A nanobody against a helical face of an Enterococcus YlbF family regulator

A helical surface poses a mixed problem in recognition. Its nonpolar side chains shed water readily, but they lie among glutamates and glutamines whose polar groups need new partners if they are covered. Such a surface was the site here, on a YlbF family regulator from Enterococcus, and the binder was a nanobody. All structures and outcomes came from computational prediction, and real binding may differ.

Target sequence: MIYDEAFFEIEDQIDSLVTVIKASETCRNYQIAKQTMHQDPVAQELMRTFSEKKLDFERIEAYGAYAPDFKEKKRAMRTAKRQLDLNEQVSEYRWSETQLQRLLDELTVAISTCFSPTVKVDAGSPFFQSKSSCGGNCHARG

Starting nanobody sequence: QVQLVETGGGLVQPGGSLRLSCTASGFTSPIYVMTWYRQAPGKQRELVAVIFVLANTANYTDSVRGRFTISRDNTKNMVYLQMNSLKPEDTAVYYCNVNFTGSWGQGTQVTVSS

In silico complex, binder last:
Amino acid sequence: MIYDEAFFEIEDQIDSLVTVIKASETCRNYQIAKQTMHQDPVAQELMRTFSEKKLDFERIEAYGAYAPDFKEKKRAMRTAKRQLDLNEQVSEYRWSETQLQRLLDELTVAISTCFSPTVKVDAGSPFFQSKSSCGGNCHARG
Amino acid sequence: QVQLVETGGGLVQPGGSLRLSCTASGFTSPIYVMTWYRQAPGKQRELVAVIFVLANTANYTDSVRGRFTISRDNTKNMVYLQMNSLKPEDTAVYYCNVNFTGSWGQGTQVTVSS
């Protein structure tokens, strides 16, 4: 026998949680923000511009400051990145992706502890901290 | 040996409120995920609510969203379910779980009837 009744109970609970996460406000916010960013011409242009300037800099980066246009291309890349980061649709996408990723990461750690109680020590996980990595205590009351 | 003890169930009229409590003990690892499930007669146990401890985020099934609130007290390893605007279809035995343990408590009966 590879699995017992306790294992099937664990698997069923995980499946139920995944279903609830897929229907969650966190997941919906991510999907909306992703679609909104992909449909926004300004956000798309800013992403294209940054990718172009980044590639321009990467072509000469190996030669360092000796390249005649090193500072110019580095500055152009940094400027394009700043404009991209300031875009509202891009910011909303990044925020919503981060919130969803936090849930998935915590689920992954919880699954790991079901199969190996010592995994928390080896993972370099925020669980070894006295406080959550999200910057605070979750609730003062239950 | 993981132990889960649910309390706070009872008989209530439609539109009423109940607060369920769950005490968890016997864990050898930190608690990351806390859940409430329910099982109506003749049906499979279904997830009602979940709270992720580190993310401090709660999620609910569609049928209870806006009416039920899951919460926790880390200092006492307790999880709660505040149930408002109760409906007859909420009638079930309610169970808590933490970290997907394969063991269940006895549950607490919630009956919503006029």
């Amino acid at each position: 026998m590879i699995y017992d009744e306790a294992f099937f109970e664990i698997e069923d609970q995980i499946d139920s949680l995944v279903t609830v996460i897929k229907a969650s406000e966190t997941c919906r916010n991510y999907q909306i923000a992703k679609q909104t960013m992909h449909q926004d011409p300004v956000a798309q242009e800013l992403m294209r511009t940054f990718s172009e300037k980044k590639l321009d800099f990467e072509r000469i980066e190996a030669y360092g400051a000796y390249a005649p246009d090193f500072k110019e291309k580095k500055r152009a890349m940094r400027t394009a990145k700043r404009q991209l980061d300031l875009n509202e649709q891009v910011s909303e996408y990044r925020w919503s992706e981060t919130q969803l990723q936090r849930l998935l990461d915590e689920l992954t750690v919880a699954i790991s502890t079901c199969f190996s109680p010592t995994v928390k020590v080896d993972a370099g996980s925020p669980f070894f901290q006295s406080k959550s990595s999200c910057g605070g205590n979750c609730h003062a009351r239950g | 040996q993981v132990q889960l003890v649910e309390t706070g169930g009872g008989l209530v009229q439609p539109g009423g409120s109940l607060r369920l409590s769950c005490t968890a003990s016997g864990f050898t690892s930190p608690i990351y995920v806390m859940t409430w499930y329910r099982q109506a007669p003749g049906k499979q146990r279904e997830l009602v609510a979940v709270i992720f401890v580190l993310a401090n985020t709660a999620n609910y099934t569609d049928s209870v969203r806006g009416r039920f609130t899951i919460s926790r007290d880390n200092t006492k390893n307790m999880v709660y379910l505040q149930m408002n605007s109760l409906k007859p279809e909420d009638t079930a035995v309610y169970y808590c779980n933490v970290n997907f343990t394969g063991s269940w408590g006895q549950g607490t009966q919630v009956t919503v009837s006029s």

Residues were numbered sequentially along each chain, without an antibody numbering scheme. At the outset, the binder's CDR2 and CDR3 loops covered the target's L17, I21, L103 and L107, while its framework met the target's E9, Q13, S16 and V20. Each design was made from, and compared with, the best one so far, called the template. All changes were in the binder.

The first design changed F to W at position 100, in CDR3, where the phenyl ring had packed against the target's Q13, I14, L17, L107 and A110. Bearing this substitution, the binder was predicted to bind far less strongly, and the template was kept. No reliable docked arrangement emerged. The larger indole ring probably could not fit among these helical side chains.

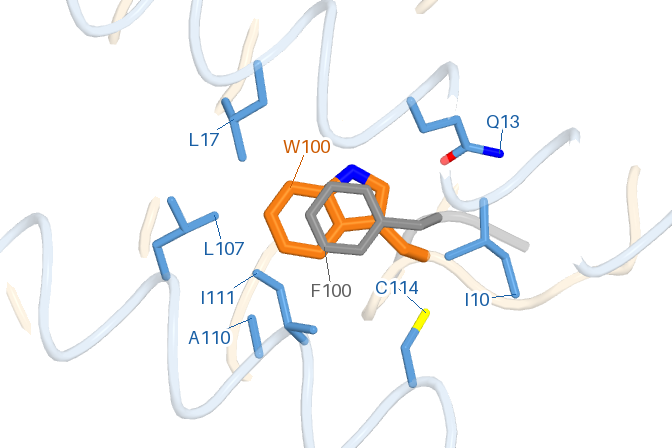
F to W at position 100, with the old side chain in gray, the new one in orange and target residues, including Q13, L17 and L107, in blue. Here and below, any dashes link polar atoms that lie close in one sampled model; a bond that most other predictions lack is treated as absent in the text.

The next design combined P to N at position 30, in CDR1, with N to D at position 99, in CDR3. P30 had made no consistent contact, and N99 had only grazed the target's C114. The computed effect on binding was about neutral, and neither change was retained. N30 also lacked a steady partner, D99 brushed the target's A110 and C114, and the binder's N97 lost its hydrogen bond to the target's Q13. Both positions seemed too peripheral for these changes to matter much.

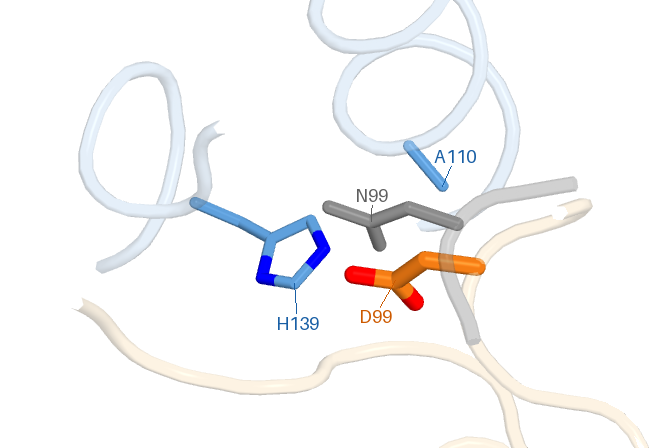
N to D at position 99, shown with the target's A110 and H139.

In CDR2, F was changed to M at position 52, whose ring had rested on the target's I21, L103, E106 and L107. The variant was predicted to perform on par with the template, which stayed in place. M52 kept these contacts apart from I21. A flexible nonpolar chain could apparently stand in for the aromatic ring.

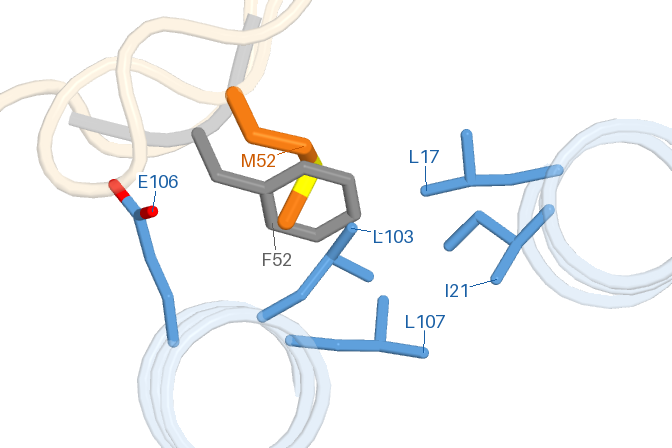
F to M at position 52, shown with the target's I21, L103, E106 and L107.

Another design paired S to T at position 29, in CDR1, with G to S at position 102, in CDR3. S29 had had no steady partner, while G102 had skimmed the target's A6, E9 and I10. When the pair was modeled, the complex was stabilized, and this design became the template. T29 just reached the target's T113 and P117, and S102 packed on its A6. The backbone of the binder's F100 gained a hydrogen bond to the target's Q13, although the binder's W104 stopped packing on E9. Small additions at the edges may have seated the loops better, but neither change could be credited separately.

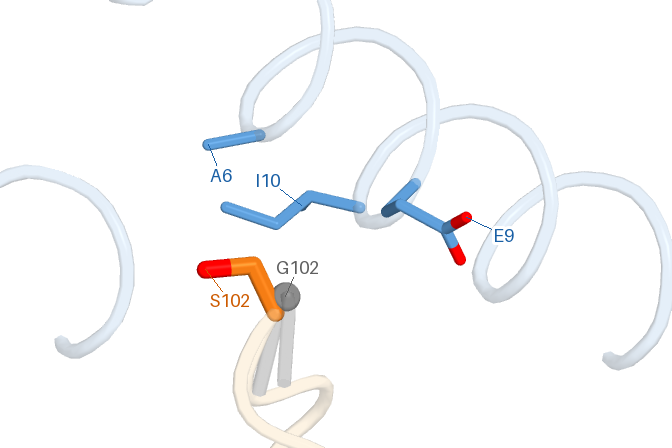
G to S at position 102, shown with the target's A6, E9 and I10.

T to Y at position 35, in CDR1, was then combined with T to S at position 57, in CDR2. T35 had lightly touched the target's L17, and T57 had packed on its L103. In the model, these changes appeared to leave the binder worse at binding, and both were discarded. Y35 packed on the target's Q13 and hydrogen bonded to it, and S57 still met L103, but the backbone bond from the binder's F100 to Q13 disappeared. The tyrosine may have competed for the glutamine, though the methyl group lost at position 57 could also have mattered.

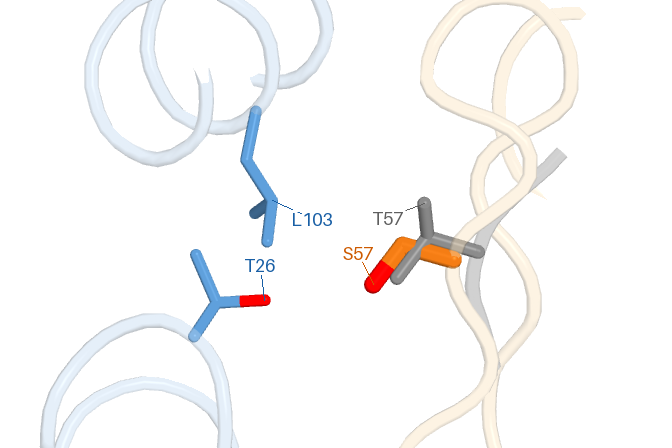
T to S at position 57, shown with the target's T26 and L103.

A further design changed V to Y at position 50, a CDR2 residue that had packed on the target's L17. With this change, the binder was expected to bind far worse, so V50 stayed. The model could not place the variant with confidence. A long phenolic side chain probably had no room where a compact valine had already reached the target.

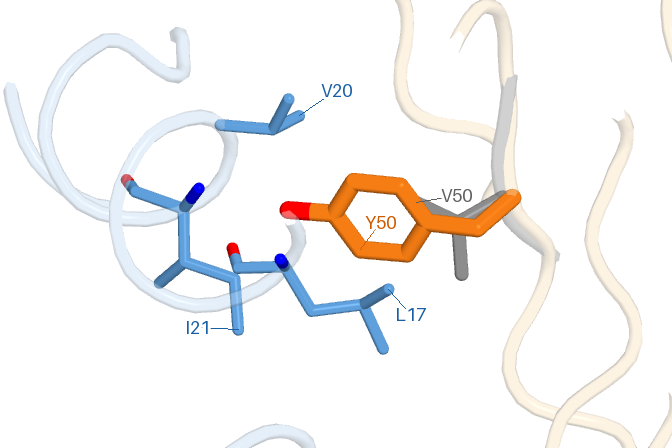
V to Y at position 50, with the variant laid onto the earlier design's pose beside the target's L17, V20 and I21.

Next came A to K at position 55, in CDR2, together with N to T at position 99. The backbone of A55 had hydrogen bonded to the target's E106, and N99 had brushed its A110, T113 and C114. Bearing these substitutions, the binder had about the same predicted affinity, and the template stood. K55 kept the backbone bond and packed on E106, but brought its positive charge near the target's R102, while T99 remained marginal. The binder's Y32 shifted its packing from E106 to T113, its Y37 left Q13, and its V53 lost a backbone bond to E106. Gains and losses may have canceled.

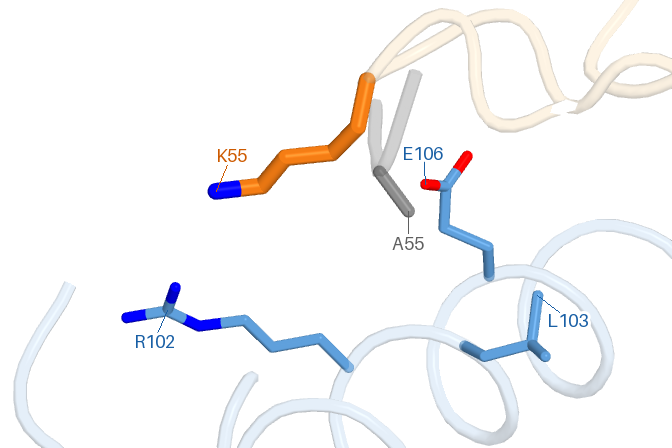
A to K at position 55, shown with the target's R102, L103 and E106.

The following design joined Y to K at position 32, in CDR1, with L to F at position 54, in CDR2. Y32 had lain on the target's E106, V109 and A110, and L54 had met E106 through both packing and a backbone hydrogen bond. The predicted effect on binding was roughly neutral, and the pair was set aside. K32 packed on the target's V109, A110 and T113, plausibly through its hydrocarbon stem, whereas F54 scarcely reached E106. The binder also lost the V53 backbone bond to E106, the T57 contact with L103 and the F100 contact with L107. The contacts did not explain why these losses cost so little.

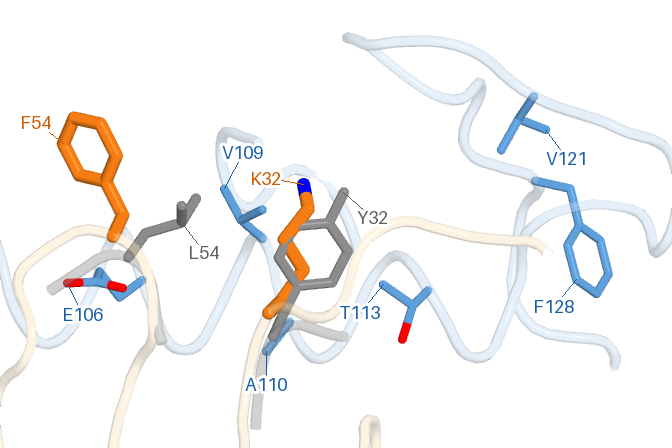
Y to K at position 32 and L to F at position 54, shown with target residues including E106, V109, A110 and T113.

Two CDR2 changes were then made together, V to T at position 53 and T to E at position 57. V53 had offered a backbone hydrogen bond to the target's E106, and T57 had packed on its L103. In the prediction, the variant performed about as well as the template and did not replace it. T53 added a side-chain hydrogen bond to E106, and E57 formed one to the target's T26 while still touching L103. The new bonds may merely have repaid the cost of taking polar groups out of water.

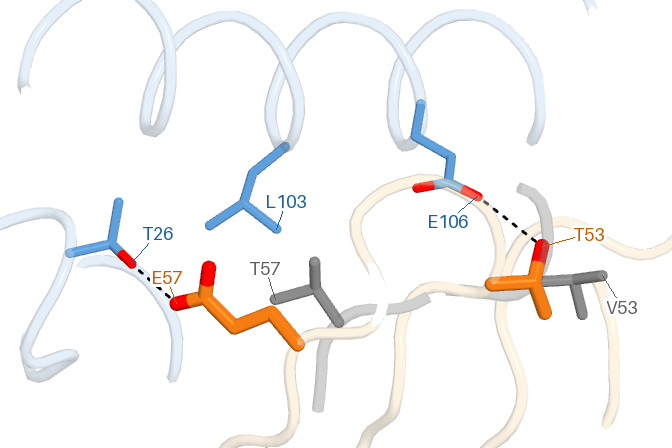
V to T at position 53 and T to E at position 57, shown with the target's T26, L103 and E106.

N was then changed to W at position 99, where it had made only glancing contact with the target's A110, T113 and C114. When this change was modeled, the complex was destabilized, and it was dropped. W99 only grazed the target's Q13 and T113. The binder's F100 gained contact with I10 but lost its backbone bond to Q13, and its W104 no longer packed on that glutamine. Unlike the small aspartate and threonine tried here, the indole probably displaced its neighbors while burying little surface itself.

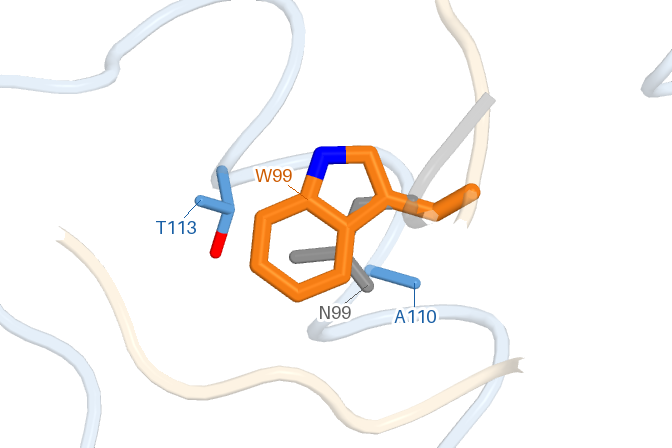
N to W at position 99, shown with the target's A110 and T113.

Another design changed F to L at position 100. In the template, F100 had packed on the target's Q13, I14, L17, L107, A110 and C114, with a backbone hydrogen bond to Q13. In the model, the change left the binder better at binding, and this design became the template. L100 kept the bond and the packing on Q13, I14, L17 and L107, but gave up A110 and C114. The binder's N99 now packed on A110 and its N59 on V20, while its F52 lost L107. Taken with the tryptophan result, this suggested that a smaller nonpolar side chain let the two surfaces settle together more easily.

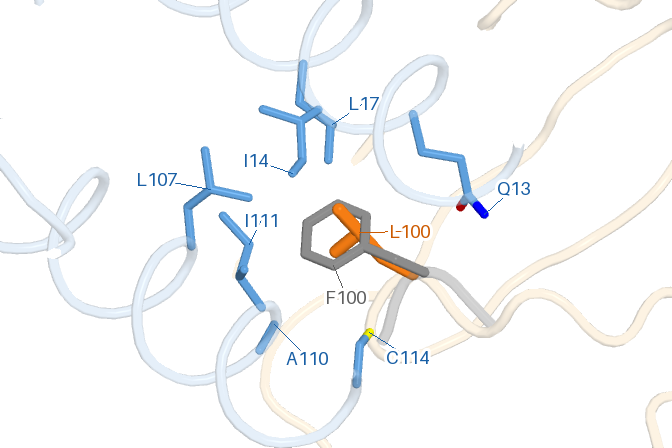
F to L at position 100, shown with target residues including Q13, I14, L17 and L107.

At position 100, L was next changed to E, replacing the side chain that had lain against the target's Q13, I14, L17 and L107. With this change, the binder was expected to bind far worse, and L100 was kept. No dependable complex was obtained. Glutamate is close to leucine in size, so the likely cause was the cost of burying a carboxylate among nonpolar groups.

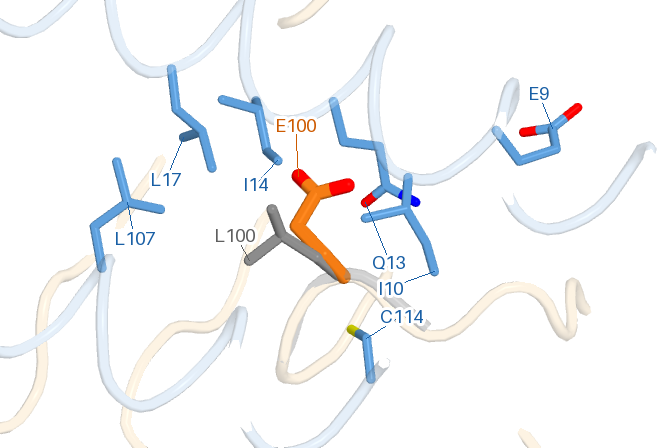
L to E at position 100, with the variant laid onto the earlier design's pose beside target residues including Q13, I14, L17 and L107.

F was then changed to R at position 52, where the ring had packed on the target's I21, L103 and E106. Bearing this substitution, the binder was predicted to bind far less strongly, and the template was unchanged. The model found no convincing way to dock it. Although E106 offered an opposite charge nearby, the guanidinium group would probably have had to sit on the nonpolar patch that phenylalanine and methionine had covered.

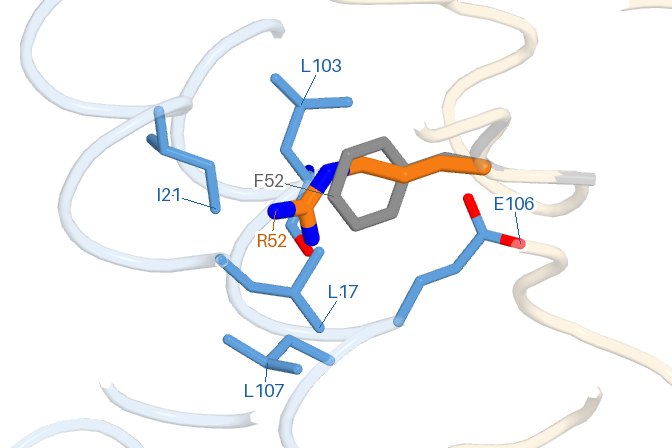
F to R at position 52, with the variant laid onto the earlier design's pose beside the target's I21, L103, E106 and L107.

Elsewhere in CDR2, N was changed to L at position 59, where the asparagine had packed on the target's V20. The computed effect on binding was an improvement, and this design became the template. L59 kept V20 and also reached the target's I21 and the loop residue S24. Exchanging an amide for a hydrocarbon of similar size probably extended the nonpolar contact without crowding it.

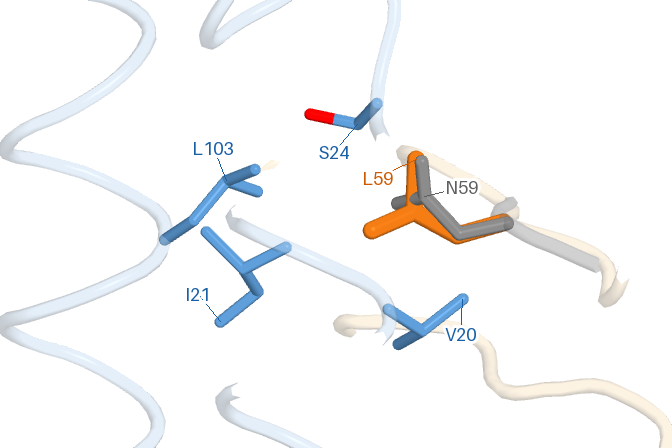
N to L at position 59, shown with the target's V20, I21, S24 and L103.

A further design changed F to K at position 52, again replacing the ring that had rested on the target's I21, L103 and E106. The variant was predicted to perform far worse than the template, and F52 was retained. It could not be positioned reliably on the target. With methionine tolerated but neither arginine nor lysine, the likely obstacle was buried charge, rather than loss of the ring.

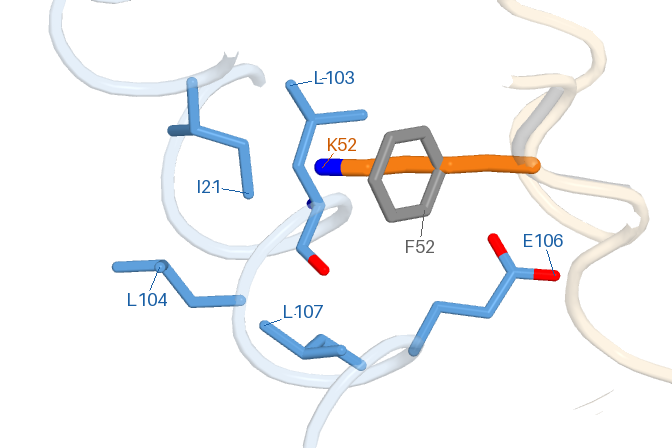
F to K at position 52, with the variant laid onto the earlier design's pose beside the target's I21, L103, E106 and L107.

The best design overall carried S to T at position 29, N to L at position 59, F to L at position 100 and G to S at position 102. It was predicted to bind far better than the starting nanobody, and its interface was modeled with confidence.

Final nanobody sequence: QVQLVETGGGLVQPGGSLRLSCTASGFTTPIYVMTWYRQAPGKQRELVAVIFVLANTALYTDSVRGRFTISRDNTKNMVYLQMNSLKPEDTAVYYCNVNLTSSWGQGTQVTVSS

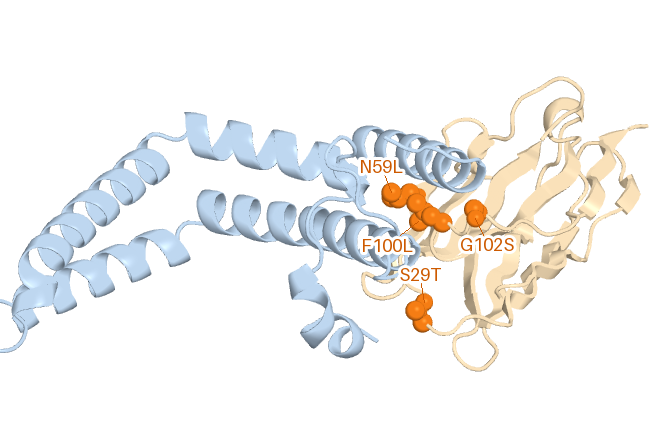
The whole final complex, with the target in pale blue, the binder in pale orange and the side chains that differ from the start as orange spheres.

For this target, the predictions favored a nonpolar center of well-matched size. Leucine was preferred at binder position 100, against the target's I14, L17 and L107, and at position 59, against its V20 and I21. Position 52 accepted phenylalanine or methionine over the target's L103, and position 50 favored valine over tyrosine against its L17. Polar partners surrounded this center in the best model: the backbone of binder residues 53 to 55 held the target's E106, the backbone of residues 100 and 101 held its Q13, and the framework residues R45 and W104 met its E9 with a salt bridge and a hydrogen bond. At the edges, the small side chains T29 and S102 were favored as a pair, resting on the target's T113 and A6. The predictions argued against charge at binder positions 52 and 100, against tryptophan at 99 and 100, and against changes that disturbed the backbone bond from position 100 to Q13, while added side-chain hydrogen bonds brought no evident gain.